Improving a minibinder against SdhE

The target is the FAD assembly factor SdhE from an unclassified Eikenella.

Target sequence: MRFQTQRGLLGLGILLKQFMAAKFSRLSGTKLAVFTKLLTSPDSELFAQVNGQNLAADAKSESLLGKIRNSR

Starting minibinder: SMSPFERYAEILAEIPALRGHIERTRRARAEASPERSSFKSIASAVLTVYFKELEKGNPRLAERLKRLAVGILLEALAA

In silico complex, binder last:
């Protein structure tokens, strides 16, 4: 398994865990729906979007992805 | 209607790592509103274990956990 791919997955796991701890409880309405939609993606696509390798389909998804990326 | 815990009990029983998290969440729900916040709390616990199992390299279990969390969140959005 490639080190870079595995390191990327581990880093995303930590980032998402920090997002869950800090910001998830405050999601409601439209933002919670956007988050749920992101979760329906395959893990590889989800992590590529969180990493910034792929753009999300819409601006609301990108805004939420930005919040996830900034949870460091 | 059934609580999120009761609806997902069979899947949760197959995943011992979830049992403590889910039971703690169910007890907290009994002290608060059983609606959207209860569903969000259960989903949060399931997603926490999803991330753990993904890090462990258990992708089949991680996928089941993610699907469970999505189902629970969809119920929270409907409430």
């Amino acid at each position: 398994m490639r080190f870079q791919t595995q390191r990327g997955l581990l880093g995303l796991g930590i980032l998402l865990k920090q997002f869950m701890a800090a910001k998830f409880s405050r999601l409601s309405g439209t933002k919670l729906a956007v988050f749920t939609k992101l979760l329906t993606s395959p893990d590889s696509e989800l992590f590529a979007q969180v990493n910034g390798q792929n753009l999300a389909a819409d601006a609301k998804s990108e805004s939420l992805l930005g919040k996830i990326r900034n949870s460091r | 209607s059934m609580s999120p815990f009761e609806r997902y009990a069979e899947i949760l029983a197959e995943i011992p790592a979830l049992r403590g998290h889910i039971e703690r969440t169910r007890r907290a729900r009994a002290e608060a509103s059983p609606e959207r916040s209860s569903f969000k709390s259960i989903a949060s616990a399931v997603l926490t274990v999803y991330f753990k199992e993904l890090e462990k390299g258990n992708p089949r279990l991680a996928e089941r956990l993610k699907r469970l969390a999505v189902g629970i969140l969809l119920e929270a959005l409907a409430a």

All structures here are predicted, and every binding outcome is computed from them rather than measured.

The first candidate replaces F with L at position 39, in the binder's third helix, where the phenylalanine has no steady contact with the target. With leucine in place, predicted binding rises. L39 makes no lasting contact either, so the interface does not explain the gain. This candidate becomes the template, the best design so far, on which further replacements are made and judged.

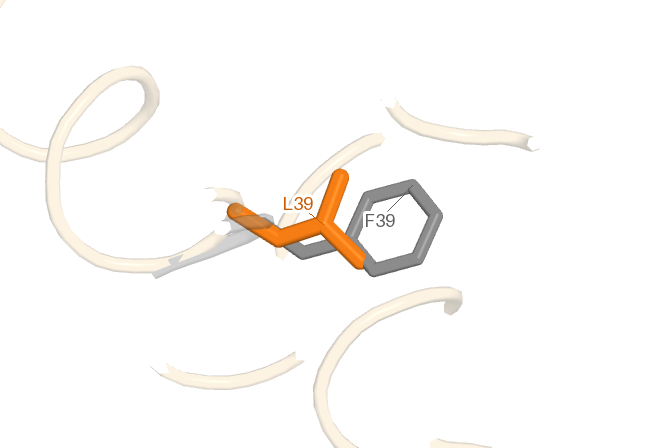
F to L at binder position 39, with the old side chain gray and the new one orange; target residues, blue in close-ups, are too distant to appear. Each close-up shows one of several predicted models, with close polar atoms joined by dashes; the text goes by what most predictions agree on, which may be fewer bonds.

The next candidate combines E to M at position 55, in the third helix, with L to E at position 73, in the fourth. E55 touches the target's L10, while L73 rests against its F24, F35 and T36. Per the predictions, the pair appears to compromise binding severely, and the template stays. M55 touches target L10 and G13. E73 keeps the leucine's neighbors, adds target L32 and hydrogen bonds to T36. Burying a carboxylate among nonpolar side chains probably costs more than that bond repays, although the two replacements cannot be separated here.

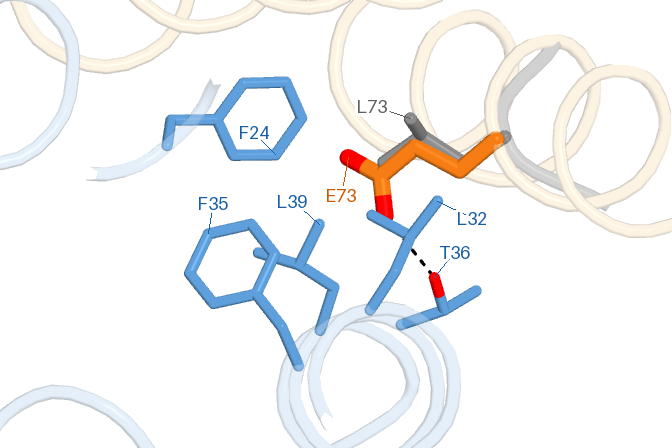
L to E at binder position 73, with target F24, L32, F35, T36 and L39.

Another pairing is F to M at position 51, in the third helix, and E to R at position 63, in the fourth. F51 lies against target L16 and M20, and E63 has no steady partner. Together they seem to enhance predicted affinity, and both enter the template. M51 keeps L16 and exchanges M20 for target K17, while R63 remains without a partner. Flexible methionine may fit this patch more easily than a rigid ring. Removing an acid may also help, since E63 lies near the target's acidic D43 in the starting model. Neither replacement can be credited alone.

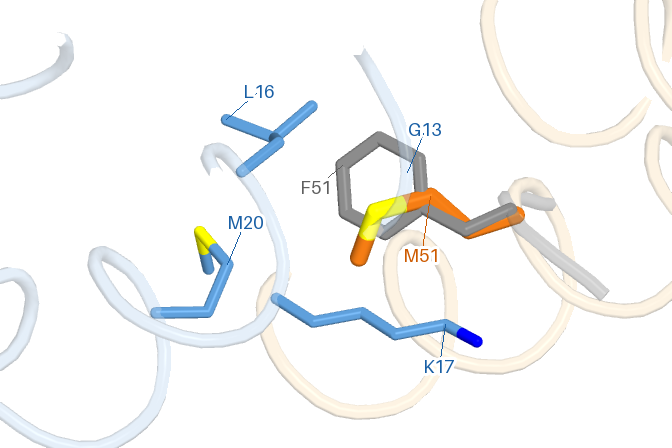
F to M at binder position 51, with target G13, L16, K17 and M20.

Next come Y to V at position 50 and L to W at position 54, a turn apart on the third helix. Y50 leans on target D43 and hydrogen bonds to it, and L54 touches target F47. Scoring the pair suggests essentially unchanged binding in the model, so neither is kept. V50 loses contact, whereas W54 spreads across target L12, L16, D43 and F47 and supplies its own hydrogen bond to D43. The tryptophan may be making up for what the tyrosine provided.

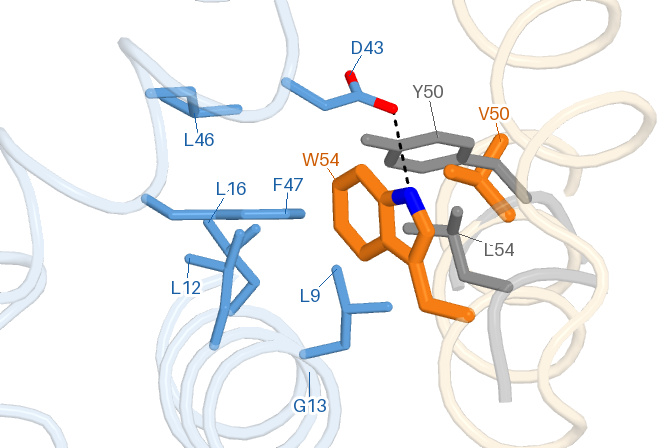
Y to V at binder position 50 and L to W at 54, with target residues including L12, L16, D43 and F47.

Near the end of the fourth helix, L to F at position 77 alters a residue that sits against target L32 and A33. With phenylalanine in place, predicted binding falls sharply, and the template keeps leucine. F77 touches target G29 and A33 but no longer L32. Both side chains are hydrophobic, so shape is the likely issue: the flat ring seems unable to settle where the branched leucine does.

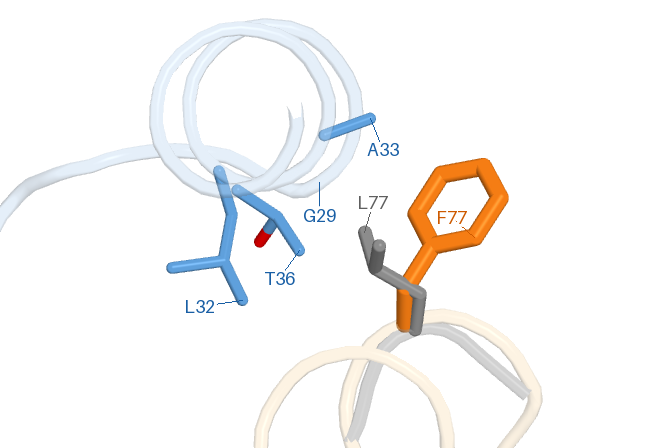
L to F at binder position 77, with target G29, L32, A33 and T36.

In the second helix, T to V at position 25 changes a residue with no stable target contact. Per the calculation, the replacement appears to be neutral, and it is not carried forward. V25 also stays off the target, and exchanging a hydroxyl for a methyl group there plausibly matters little to the interface.

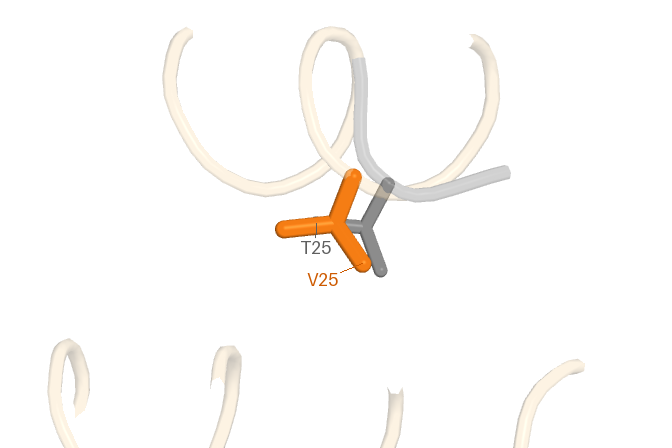
T to V at binder position 25, with no target residue near enough to draw.

The following candidate has K to S at position 52, a third-helix residue that does not steadily touch the target. The replacement seems to enhance computed affinity, and it joins the template. S52 finds no target partner either. It removes a positive charge beside binder M51, but the contacts offer no explanation for the gain.

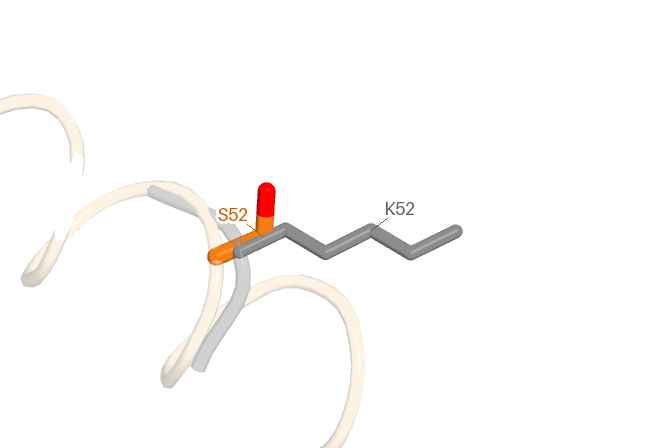
K to S at binder position 52, with no target residue near enough to draw.

K to R at position 66 changes a well-connected residue of the fourth helix. K66 hydrogen bonds to the backbone of target L39 and S41, lies against L39 and forms a salt bridge with D43. Scoring the arginine suggests poorer predicted binding, so lysine stays. R66 preserves all these interactions and adds target L46, but binder Y50 loses its hold on D43. The bulkier guanidinium group may fit less well in a site that suits lysine's compact ammonium tip. An added contact does not guarantee a better design.

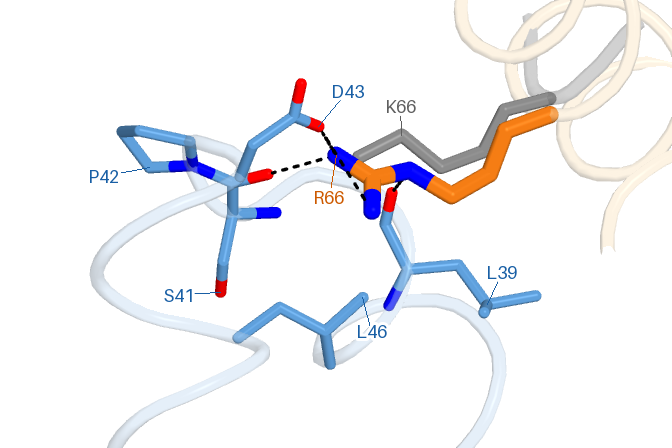
K to R at binder position 66, with target L39, S41, P42, D43 and L46.

Y to W at position 50 revisits the tyrosine that touches and hydrogen bonds to target D43. With tryptophan in place, predicted binding stays about level, and the template is unchanged. W50 lacks the hydrogen bond but meets target L16, D43, L46 and F47. Broader packing may offset the lost bond, which suggests that this region can be covered in more than one way.

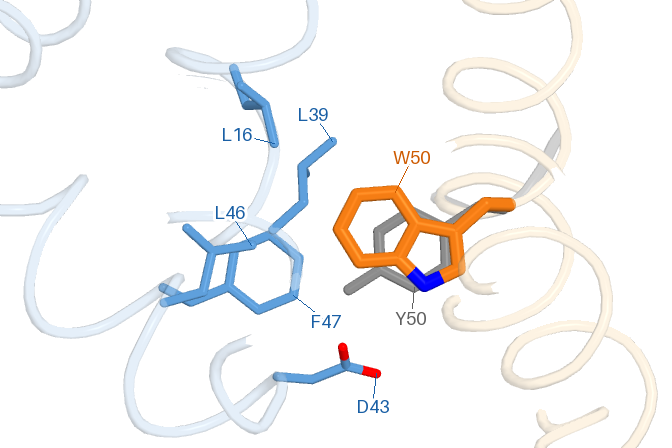
Y to W at binder position 50, with target L16, L39, D43, L46 and F47.

L to N at position 77 puts a polar amide where leucine meets target L32 and A33. Per the predictions, this appears to compromise binding greatly, and it is dropped. N77 still reaches L32 and hydrogen bonds to target T36, but loses A33. As with phenylalanine, only part of the leucine's footprint is covered, and a polar bond seems a poor substitute for the rest.

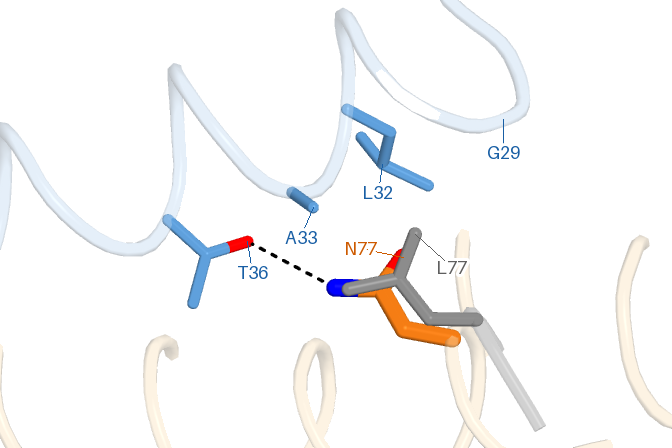
L to N at binder position 77, with target G29, L32, A33 and T36.

On the third helix, S to F at position 44 enlarges a small residue lying against target F24. The replacement seems to diminish modelled affinity, so serine remains. F44 keeps F24 and also reaches target M20. The contacts alone do not account for the decline, though the space between the two proteins may be too narrow here to hold a ring comfortably.

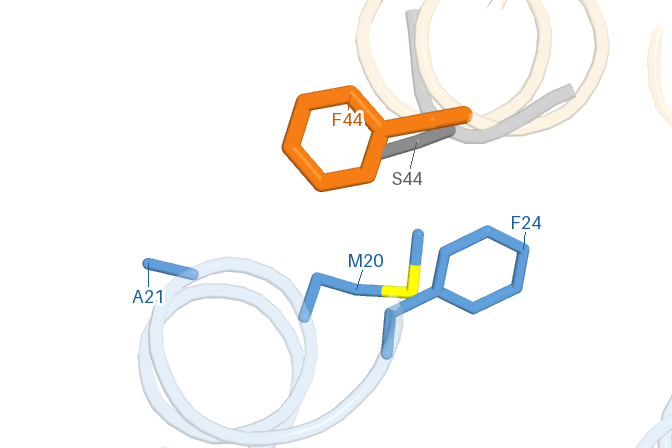
S to F at binder position 44, with target M20, A21 and F24.

K to E at position 66 reverses the charge of the lysine that links target D43 with the backbone of L39 and S41. Scoring the glutamate suggests far poorer binding in the model, and the template stands. All the lysine's interactions vanish, and E66 sits close to the equally negative D43. The binder shifts on the target, parting its Y50 from D43 and its L54 from target F47. The likely causes are charge repulsion and a carboxylate's inability to donate hydrogen bonds to backbone carbonyls.

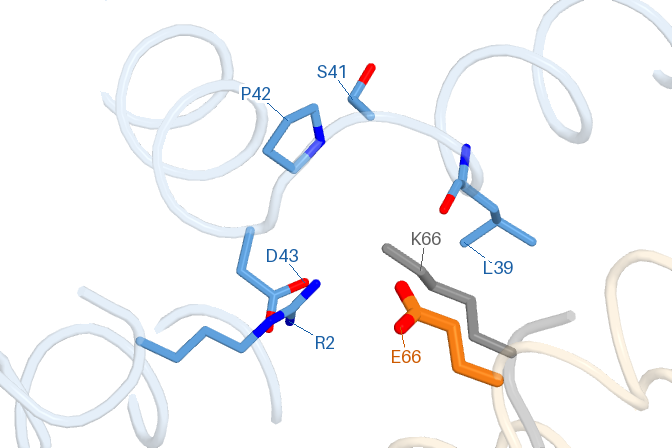
K to E at binder position 66, with target R2, L39, S41, P42 and D43.

K to F at position 66 offers an uncharged ring to the same target residues, L39, S41 and D43. With phenylalanine in place, predicted binding falls steeply, and lysine is again retained. F66 touches L39 but has neither the backbone hydrogen bonds nor the salt bridge. Binder Y50 also loses target D43, and binder L47 loses target L39. Avoiding repulsion is apparently not enough, as the site seems to need a positively charged donor.

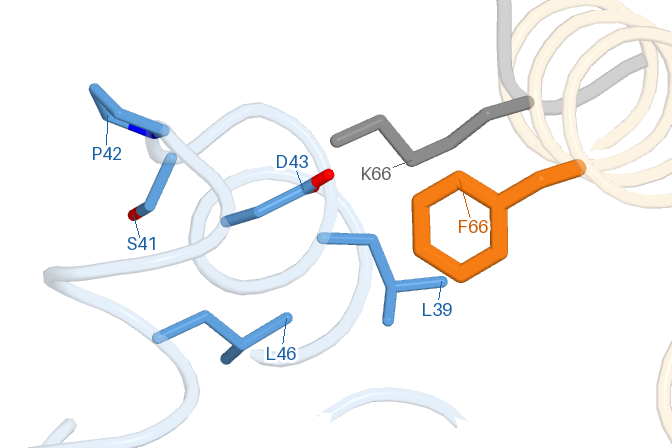
K to F at binder position 66, with target L39, S41, P42, D43 and L46.

L to D at position 73 replaces, this time on its own, the leucine nestled against target F24, F35 and T36. Per the calculation, it appears to compromise binding heavily, and it is not adopted. D73 touches target L32 and T36 and hydrogen bonds to T36, but leaves both aromatic rings. Binder K40 also loses L32. Together with the earlier glutamate candidate, this suggests that the patch tolerates an acid poorly even when T36 offers a hydrogen bond.

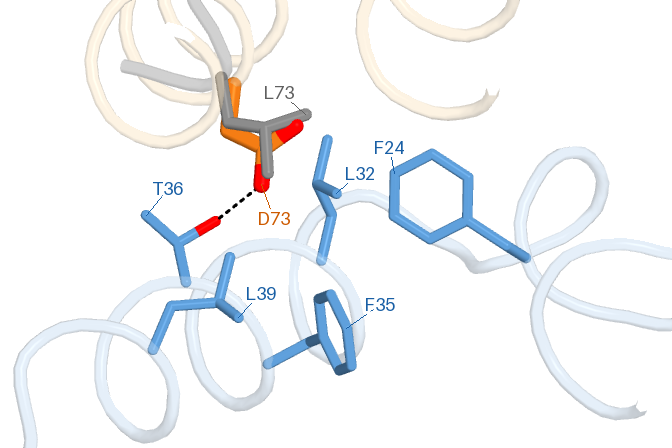
L to D at binder position 73, with target F24, L32, F35, T36 and L39.

L to K at position 77 brings a long, charged side chain to the leucine's place beside target L32 and A33. It seems to diminish predicted affinity by a wide margin, and the template keeps leucine. K77 touches only A33. Aromatic, polar and charged replacements all lose either L32 or A33, so leucine's advantage probably lies in covering both with a compact nonpolar group.

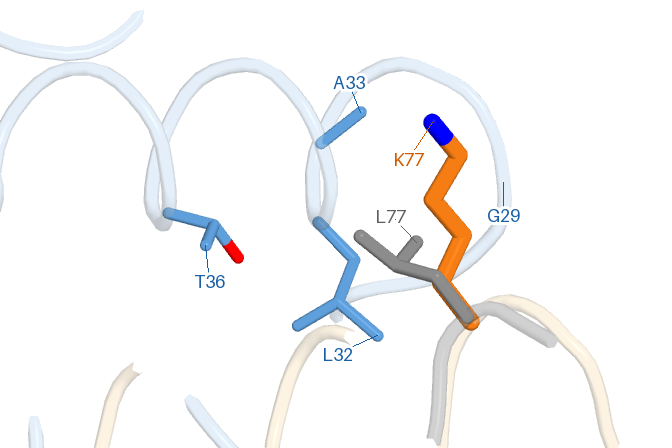
L to K at binder position 77, with target G29, L32, A33 and T36.

L to F at position 74 enlarges a fourth-helix residue that touches target T36. Scoring the phenylalanine suggests poorer predicted binding, and it is set aside. F74 keeps T36 and gains target T40, but binder V70 loses T40 and binder L54 loses target F47. The ring may take over its neighbor's place and disturb the fit farther away.

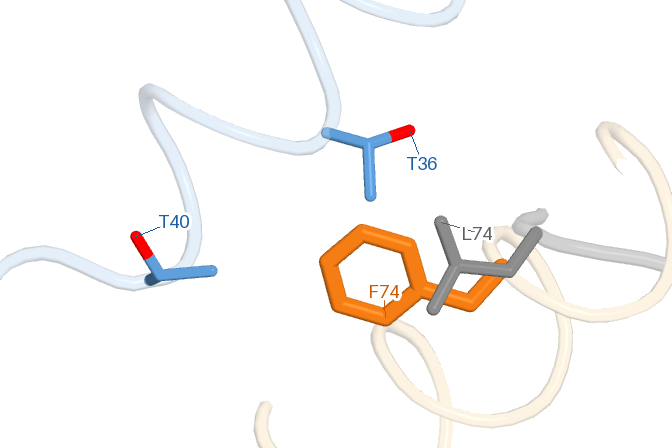
L to F at binder position 74, with target T36 and T40.

The best design overall carries F to L at position 39, F to M at 51, K to S at 52 and E to R at 63. It is predicted to bind far better than the starting minibinder, and its interface is modelled with confidence.

Final sequence: SMSPFERYAEILAEIPALRGHIERTRRARAEASPERSSLKSIASAVLTVYMSELEKGNPRLARRLKRLAVGILLEALAA

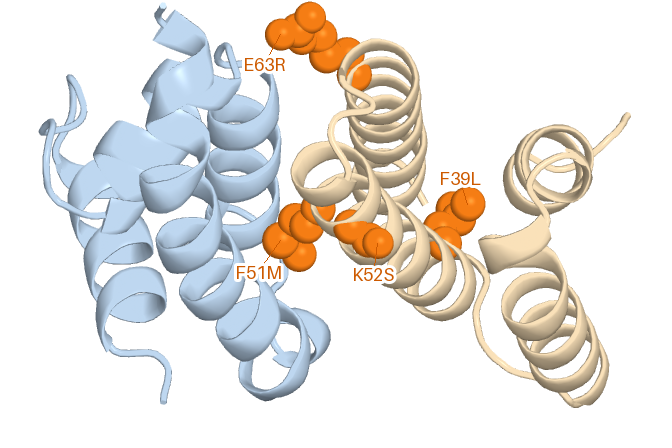
The final complex, with the target pale blue, the binder pale orange and the side chains that differ from the start as orange spheres.

Against this target, the predictions favor a binder whose third and fourth helices present a nonpolar face with well-placed polar anchors. Position 66 wants lysine, to pair with target D43 and hydrogen bond to the backbone of L39 and S41. Leucine is favored at 73 against target F24, F35 and T36, at 77 against L32 and A33, and at 74 against T36. Small serine suits position 44, opposite target F24. Positions 50 and 54 allow more freedom, at least while one of them offers a large aromatic side chain to target D43.

The rest of the modelled interface is not tested residue by residue. Binder K40 hydrogen bonds to the backbone of target S25 and L27, binder L47 and V70 flank target L39 with nonpolar side chains, and binder E55 pairs with target K17. Binder M51, against target L16 and K17, is favored in company with R63. The gains at binder positions 39 and 52 show that residues without steady contacts are also worth varying.

The predictions disfavor acids at 66 and 73, arginine or phenylalanine at 66, polar or charged residues at 77, and phenylalanine at 44, 74 or 77, even when the replacement adds a contact or a hydrogen bond.